Scientist: The target is cytokinin riboside 5'-monophosphate phosphoribohydrolase from Vagococcus elongatus: MKRIAVYCGSTVGENPIYGEKALELAEWMTRHQYDLVYGGSKIGLMGILSTRLLTNKREVFGVMPNFLKDKELAQDNLTQLYMVDDMRQRKQKMMDLSDAFLAMPGGLGTLEEIAEAISSSRIGLHRKPSVFFNVDGYYHALESFFDTMTAEGFLDEENRRTVLFSDSLEEIYDFIITYQPPKTGVYDK

The starting minibinder is: MSAKEKIIEILEEKIKETGDPNAKMVLKLLKSMDVEDDLIEVFINSLPQKAKVLKSFLKKQIQ

Predicted starting complex, target first:
Amino acid sequence: MKRIAVYCGSTVGENPIYGEKALELAEWMTRHQYDLVYGGSKIGLMGILSTRLLTNKREVFGVMPNFLKDKELAQDNLTQLYMVDDMRQRKQKMMDLSDAFLAMPGGLGTLEEIAEAISSSRIGLHRKPSVFFNVDGYYHALESFFDTMTAEGFLDEENRRTVLFSDSLEEIYDFIITYQPPKTGVYDK
Amino acid sequence: MSAKEKIIEILEEKIKETGDPNAKMVLKLLKSMDVEDDLIEVFINSLPQKAKVLKSFLKKQIQ
């Protein structure tokens, strides 16, 4: 392995910590020989991450809807650019290509993408871990809400454990390499 | 002089002349991140929307 799908923002944000951590993530992926699967854009945290990984000679795979091809949003020199018909196919293709899912800070699109990967695991469509890279506490409120879902009975404990919130790449690495998926999907089959 | 050093100098001058808060934000971002010449264009193109005027100006300076 391994390929990590990374979902993240289309800007660098206003706090330098986000860009700093994107570069730190790139070097961490390089050290562990992780390759990137992502949306294919050359801007934002996506562009920072992908450009550094390409410089470090990692493989970088982009997944882009056909209508974005003509807008020239794709990163240059990708290992491969997969063209798909729509955003739903993009999300599915990214999940299929990847062994783990990681959200860097981002907006609603980032949240939607990682939530679909998590939900797909819960219903048994894949057996892969999901991580929120909780840079500077960016995901603290969401982490609290996931714990509330679990406490209130809307997310069982077994499926809550498929998701890690952490600001430590060491902890994230340990989670990925020791990951054991739930024995059965949410339907206990 | 590297593209990064040129951009820093421009931002410092703009802050000195006007106190532009967007220039302060961009300078903070640039100095704190490990952005080298390979990432300068990506960095400038990735600035938040509130810095769009400064982004356009900086892009011209690195051409």

Colleague: Every structure and every effect on binding here is a computer prediction, not a measurement.

Scientist: The first trial puts phenylalanine in place of the binder's Leu47. What happens?

Colleague: That loop leucine only grazes the target's Thr11. The change is predicted to weaken binding and is dropped. The variant has no reliable modelled position on the target, so contacts don't explain why.

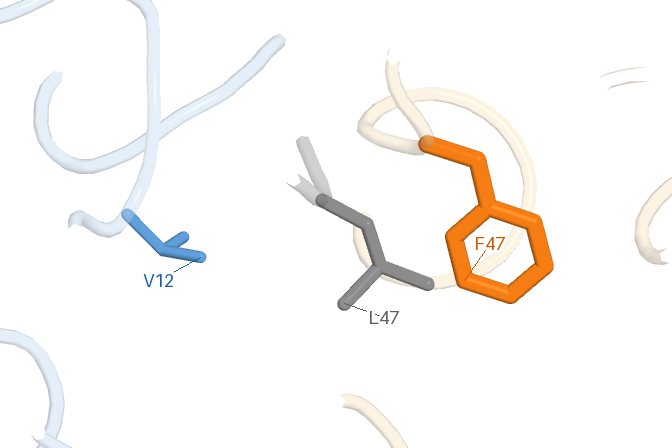
Phenylalanine in place of binder Leu47 is shown with target Val12, the old side chain in gray, the new in orange and the target in blue. These views use one predicted model apiece and draw its polar contacts as dashes; some don't hold up in repeat predictions, and the text doesn't count them.

Scientist: What about glutamate in place of the binder's Lys28, methionine in place of Leu39 and phenylalanine in place of Lys50?

Colleague: Lys28 in helix 2 rests on target Pro16, Leu39 in helix 3 meets target Ile48 and Thr51, and loop residue Lys50 forms a salt bridge with target Glu14. This variant is predicted to bind worse and is set aside. Its placement is uncertain. Losing the charge pair may matter, but no change is isolated.

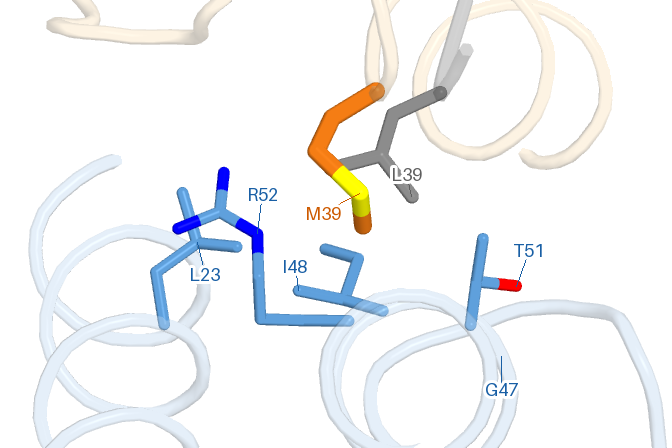
Methionine in place of binder Leu39 is shown with target Leu23, Ile48, Thr51 and Arg52.

Scientist: And glutamine in place of the binder's Asp34, with tyrosine in place of Ser46?

Colleague: Asp34, in a loop, holds target Arg52 through a salt bridge and a backbone hydrogen bond. Ser46 in helix 3 hydrogen-bonds backbone to backbone with target Val12, and lies against target Gly44, bonding to its backbone too. The pair is predicted to weaken binding, so neither stays. No clear arrangement emerges, though glutamine lacks the charge and tyrosine may be too bulky.

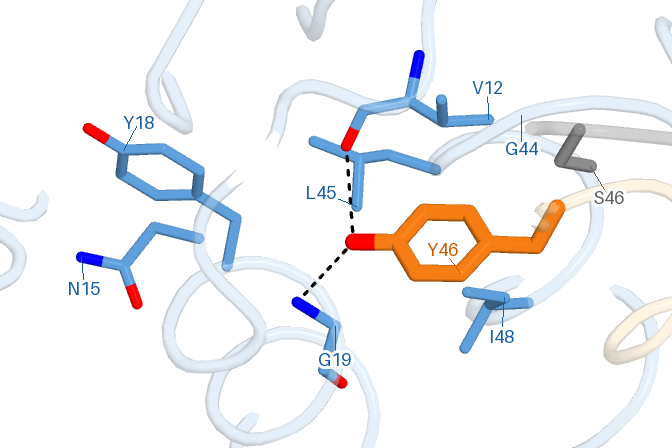
Tyrosine in place of binder Ser46 appears with target Val12, Tyr18, Gly44 and Ile48.

Scientist: Suppose the binder has tyrosine in place of Lys14, methionine in place of Leu29 and arginine in place of Lys55.

Colleague: The lysines, in helices 1 and 4, have no lasting target contact, while Leu29 in helix 2 touches target Asn15 and Pro16. Predicted binding is about the same, and the parent sequence stands. The modelled complex is too uncertain to show new contacts.

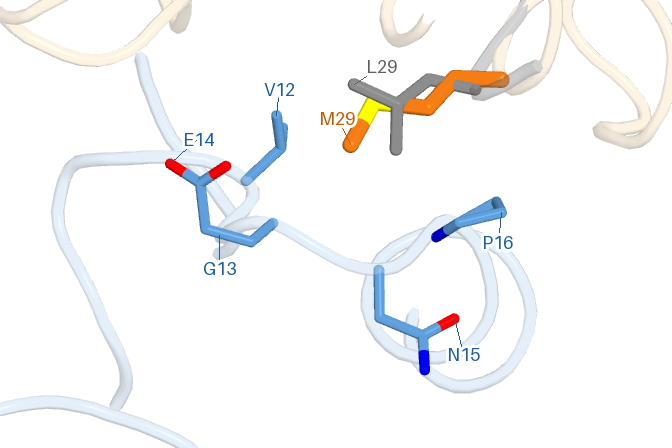
Methionine in place of binder Leu29 is shown with target Val12 through Pro16.

Scientist: What does phenylalanine in place of the binder's Ser46 do, with arginine in place of Lys50?

Colleague: Ser46 bonds to target Val12 and Gly44, and Lys50 pairs with target Glu14. The result is predicted to bind worse and is discarded. It settles into no dependable position. Since arginine keeps the positive charge, the large ring is the likelier cause, though neither change is tested alone.

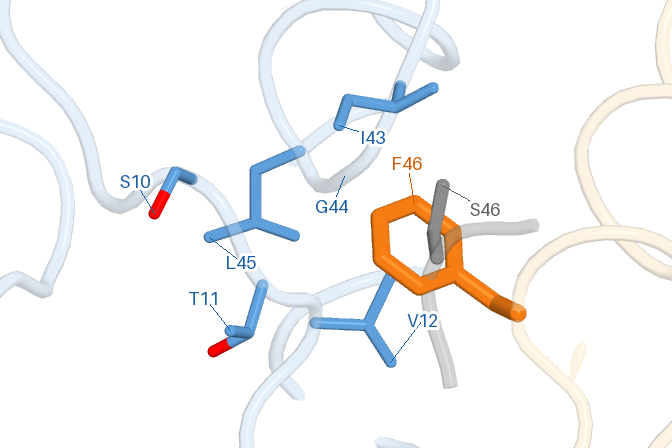
Phenylalanine in place of binder Ser46 appears with target Thr11, Val12, Ile43 and Gly44.

Scientist: How does the binder fare with valine in place of Ser32 and tryptophan in place of Asp34?

Colleague: Ser32 in helix 2 touches target Pro16, and Asp34 pairs with target Arg52. The variant is predicted to bind about equally well and isn't kept. Valine meets target Pro16 and Glu20, while tryptophan finds no steady partner. Binder Met33 trades target Gly19 for Val12 and Ile48, binder Val42 trades target Gly47 for Ile43, and binder Leu39 leaves target Thr51. New nonpolar packing may offset the lost bonds.

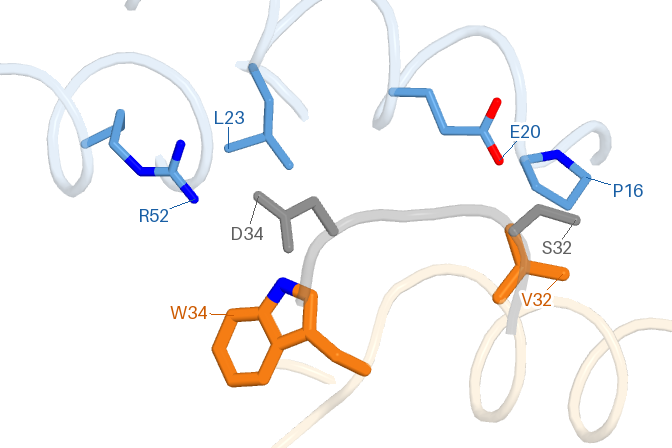
Valine in place of binder Ser32 and tryptophan in place of Asp34 are shown with target Pro16, Glu20, Leu23 and Arg52.

Scientist: What about methionine in place of the binder's Leu29, with aspartate in place of Glu36?

Colleague: Leu29 touches target Asn15 and Pro16, while loop residue Glu36 has no regular target partner. Together the changes are predicted to strengthen binding, and both enter the parent sequence. Met29 lies across target Val12, Glu14 and Pro16, and Asp36 brushes target Arg52. Binder Met33 gains target Leu23, while binder Ser32 leaves target Pro16. Flexible methionine may follow the target's loop more closely, but it brought no gain in its earlier combination, so it can't take sole credit.

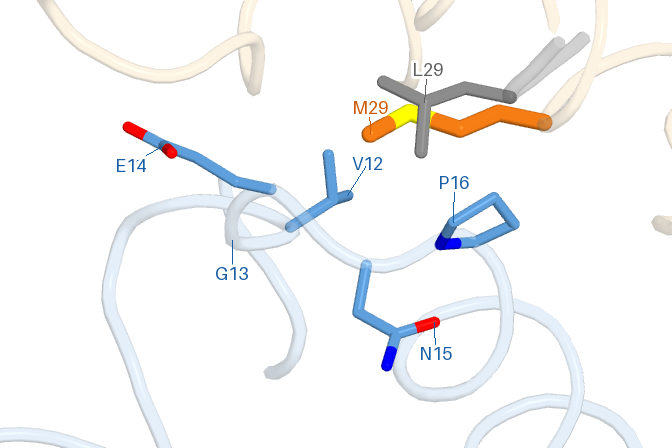
Methionine in place of binder Leu29 appears with target Val12 through Pro16.

Scientist: And proline in place of the binder's new Asp36?

Colleague: Asp36 only just reaches target Arg52. Proline is predicted to weaken binding, so aspartate stays. Proline still brushes that arginine, but binder Asp34 loses both its bonds to it. Binder Met33 also leaves target Leu23, while binder Ser32 regains target Pro16. The rigid ring probably reshapes the loop that positions these neighbours.

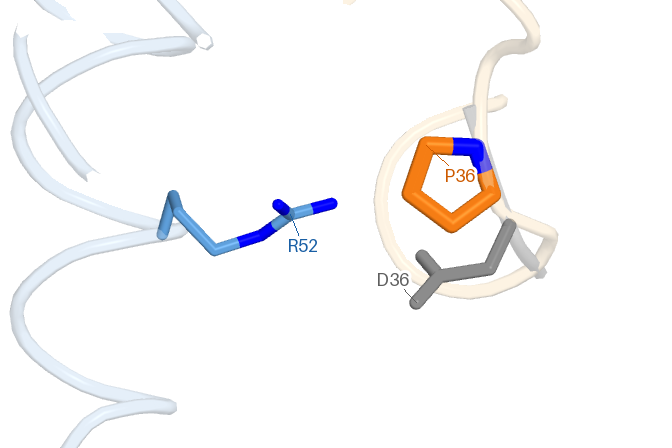
Proline in place of binder Asp36 is shown with target Arg52.

Scientist: What follows from leucine in place of the binder's Met29 and aspartate in place of Ser46?

Colleague: Met29 covers target Val12, Glu14 and Pro16, and Ser46 bonds to target Val12 and Gly44. This variant is predicted to bind far worse and is dropped. Its contacts can't be assigned. Burying a charge against the target's backbone could be costly, and the return to leucine may contribute.

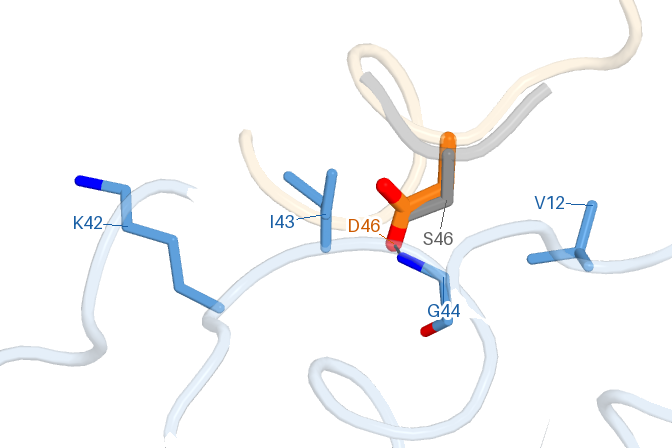
Aspartate in place of binder Ser46 appears with target Val12, Lys42, Ile43 and Gly44.

Scientist: How about valine in place of the binder's Lys28 and phenylalanine in place of Met29?

Colleague: Both old residues touch target Pro16, and Met29 also meets target Val12 and Glu14. The changes are predicted to weaken binding and aren't retained. Valine keeps the Pro16 contact, but phenylalanine moves to target Gly19, Leu23 and Ile48. Although binder Met25 gains target Asn15 and Pro16, binder Met33 loses target Gly19 and Glu20, and binder Asp34 loses its salt bridge. The ring may be crowding Met33 out.

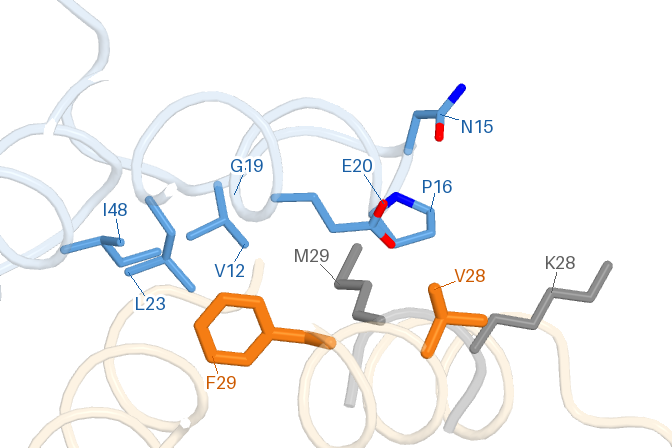
Phenylalanine in place of binder Met29 and valine in place of Lys28 are shown with target Pro16, Gly19, Leu23 and Ile48.

Scientist: And glutamate in place of the binder's Met29, alone?

Colleague: The methionine rests on target Val12, Glu14 and Pro16. Replacing it is predicted to weaken binding greatly, so it remains. No trustworthy complex emerges, but a negative charge plausibly suits neither the two nonpolar residues nor the acidic Glu14.

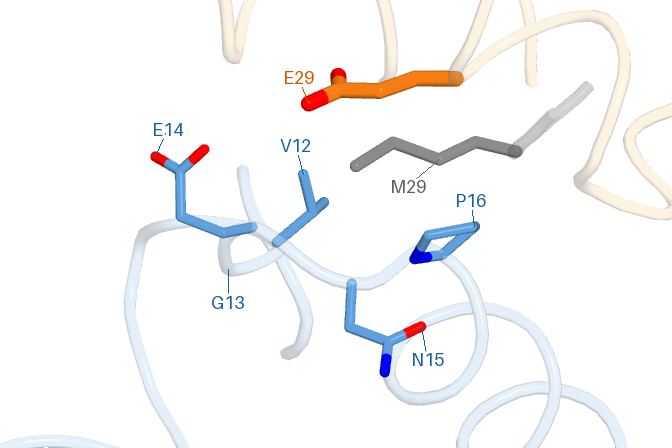
Glutamate in place of binder Met29 appears with target Val12 through Pro16.

Scientist: Suppose the binder takes tyrosine in place of Val42, tyrosine in place of Pro48 and histidine in place of Lys50.

Colleague: Val42 in helix 3 sits against target Gly47 and Ile48. Loop residues Pro48 and Lys50 touch target Glu14, the lysine through a salt bridge. The variant is predicted to bind far worse, leaving the parent sequence unchanged. Its placement is unresolved. The tyrosines may not fit, and mostly neutral histidine is a poor partner for glutamate.

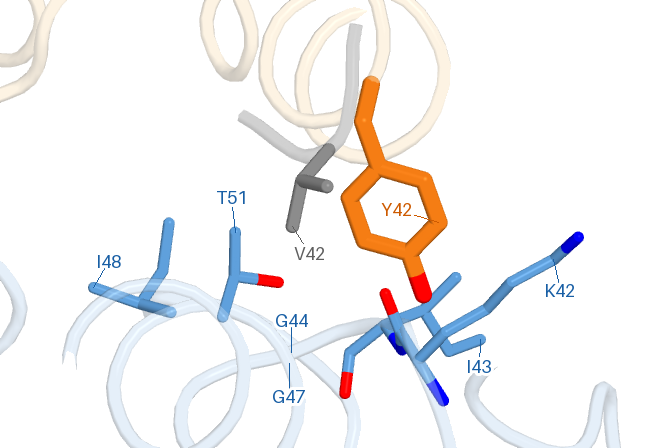
Tyrosine in place of binder Val42 is laid onto the parent's pose beside target Ile43, Gly47, Ile48 and Thr51.

Scientist: What about leucine in place of the binder's Val35?

Colleague: This loop valine has no consistent target contact. Leucine is predicted to strengthen binding greatly and joins the parent sequence. It only skims target Leu23, too little to explain so large an effect. Perhaps the longer side chain steadies the binder's own loop.

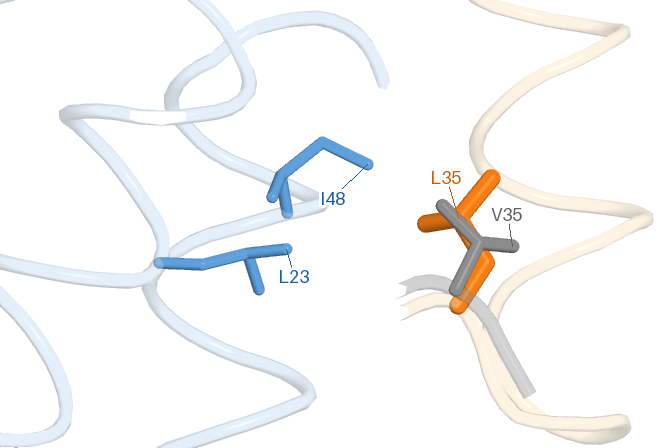
Leucine in place of binder Val35 is shown with target Leu23 and Ile48.

Scientist: And threonine in place of the binder's Ser46?

Colleague: Ser46 still bonds to the backbone of target Val12 and Gly44. With threonine the design is predicted to bind far worse, so serine stays. The new contacts are uncertain. Threonine keeps the hydroxyl and adds just a methyl group, which suggests there is almost no spare room.

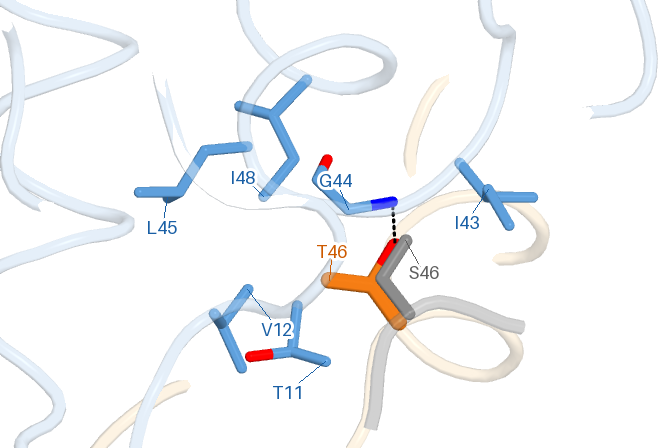
Threonine in place of binder Ser46 appears with target Val12, Ile43, Gly44 and Ile48.

Scientist: What happens with glutamate in place of the binder's Asp38, valine in place of Leu39 and valine in place of Ser46?

Colleague: All sit in helix 3. Asp38 hydrogen-bonds to target Thr55, Leu39 meets target Ile48 and Thr51, and Ser46 holds target Val12 and Gly44. The set is predicted to weaken binding sharply and is discarded. No position is modelled reliably. Valine at 46 is branched like threonine and lacks the hydroxyl, a likely problem, though the other changes may also hurt.

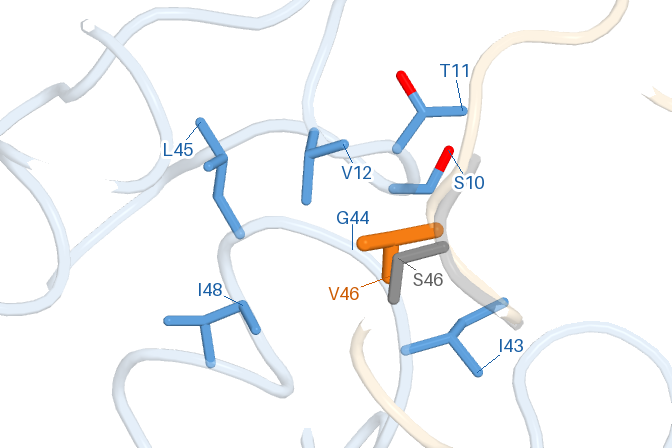
Valine in place of binder Ser46 is laid onto the parent's pose beside target Val12, Ile43, Gly44 and Ile48.

Scientist: How about isoleucine in place of the binder's Met29 and lysine in place of Leu39?

Colleague: Met29 lies on target Val12, Glu14 and Pro16, and Leu39 on target Ile48 and Thr51. This design is predicted to bind far worse and isn't kept. Its arrangement is unclear. Isoleucine may lack methionine's reach, and lysine would bring a charge to a largely nonpolar patch.

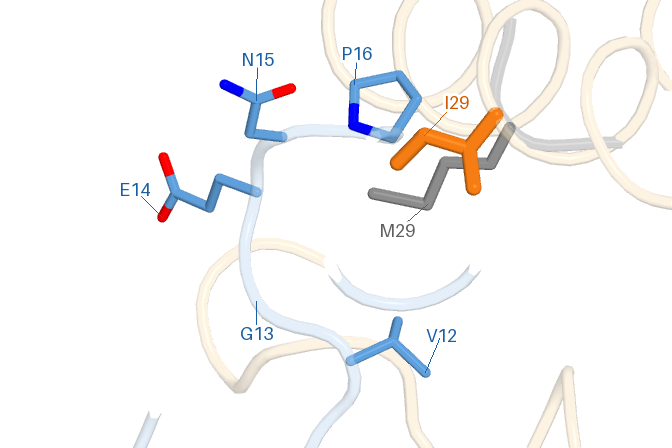
Isoleucine in place of binder Met29 is laid onto the parent's pose beside target Val12 through Pro16.

Scientist: And isoleucine in place of the binder's Leu30, glutamine in place of Ala51 and isoleucine in place of Leu54?

Colleague: They sit in helix 2, a loop and helix 4 respectively, none in steady touch with the target. The combination is predicted to strengthen binding, and all three are kept. Gln51 hydrogen-bonds to target Glu14, while neither isoleucine gains a lasting contact. Binder Met25 shifts from target Glu14 to Pro16, and binder Pro48 gains target Thr11. Binder Met29 leaves target Val12, and binder Ser32 loses a hydrogen bond to target Glu20. Glutamine's bond may help, but its share isn't isolated.

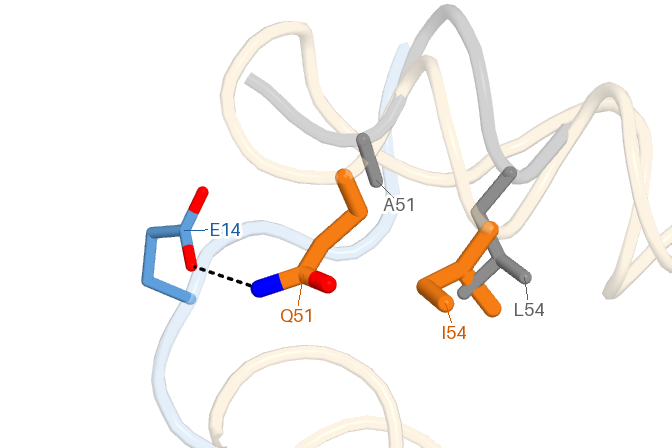
Glutamine in place of binder Ala51 and isoleucine in place of Leu54 are shown with target Glu14.

Scientist: Which design comes out best overall?

Colleague: The one carrying Met29, Ile30, Leu35, Asp36, Gln51 and Ile54, which has a confidently modelled interface and is predicted to bind far better than the start: MSAKEKIIEILEEKIKETGDPNAKMVLKMIKSMDLDDDLIEVFINSLPQKQKVIKSFLKKQIQ

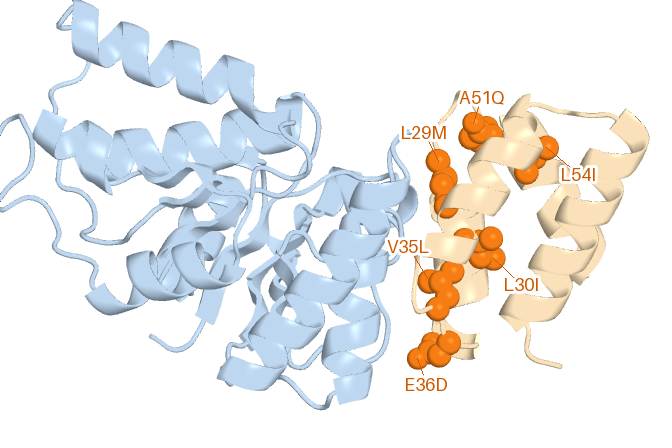
The whole final complex is shown with the target in pale blue, the binder in pale orange and the side chains that differ from the start as orange spheres.

Scientist: So what does this target want from a binder?

Colleague: The predictions favor a small serine at binder position 46, bonded to target Val12 and Gly44. Around it they favor moderately sized nonpolar side chains: binder Met29 on target Glu14 and Pro16, and binder Met33, Leu39 and Val42 around target Ile48. Binder Met25 and Lys28 cover target Pro16, while binder Pro48, Lys50 and the hydrogen-bonding Gln51 surround target Glu14. Acidic binder Asp34 pairs with target Arg52, though one variant loses that pairing at no net predicted cost. Leucine is strongly favored at binder position 35 despite scant contact.

On the binder, the predictions argue against anything larger than serine at 46, glutamate at 29, proline at 36 and phenylalanine at 47. Aromatic rings at 29, 42 or 48 and a charge at 39 also look unfavorable, though those appear only alongside other changes.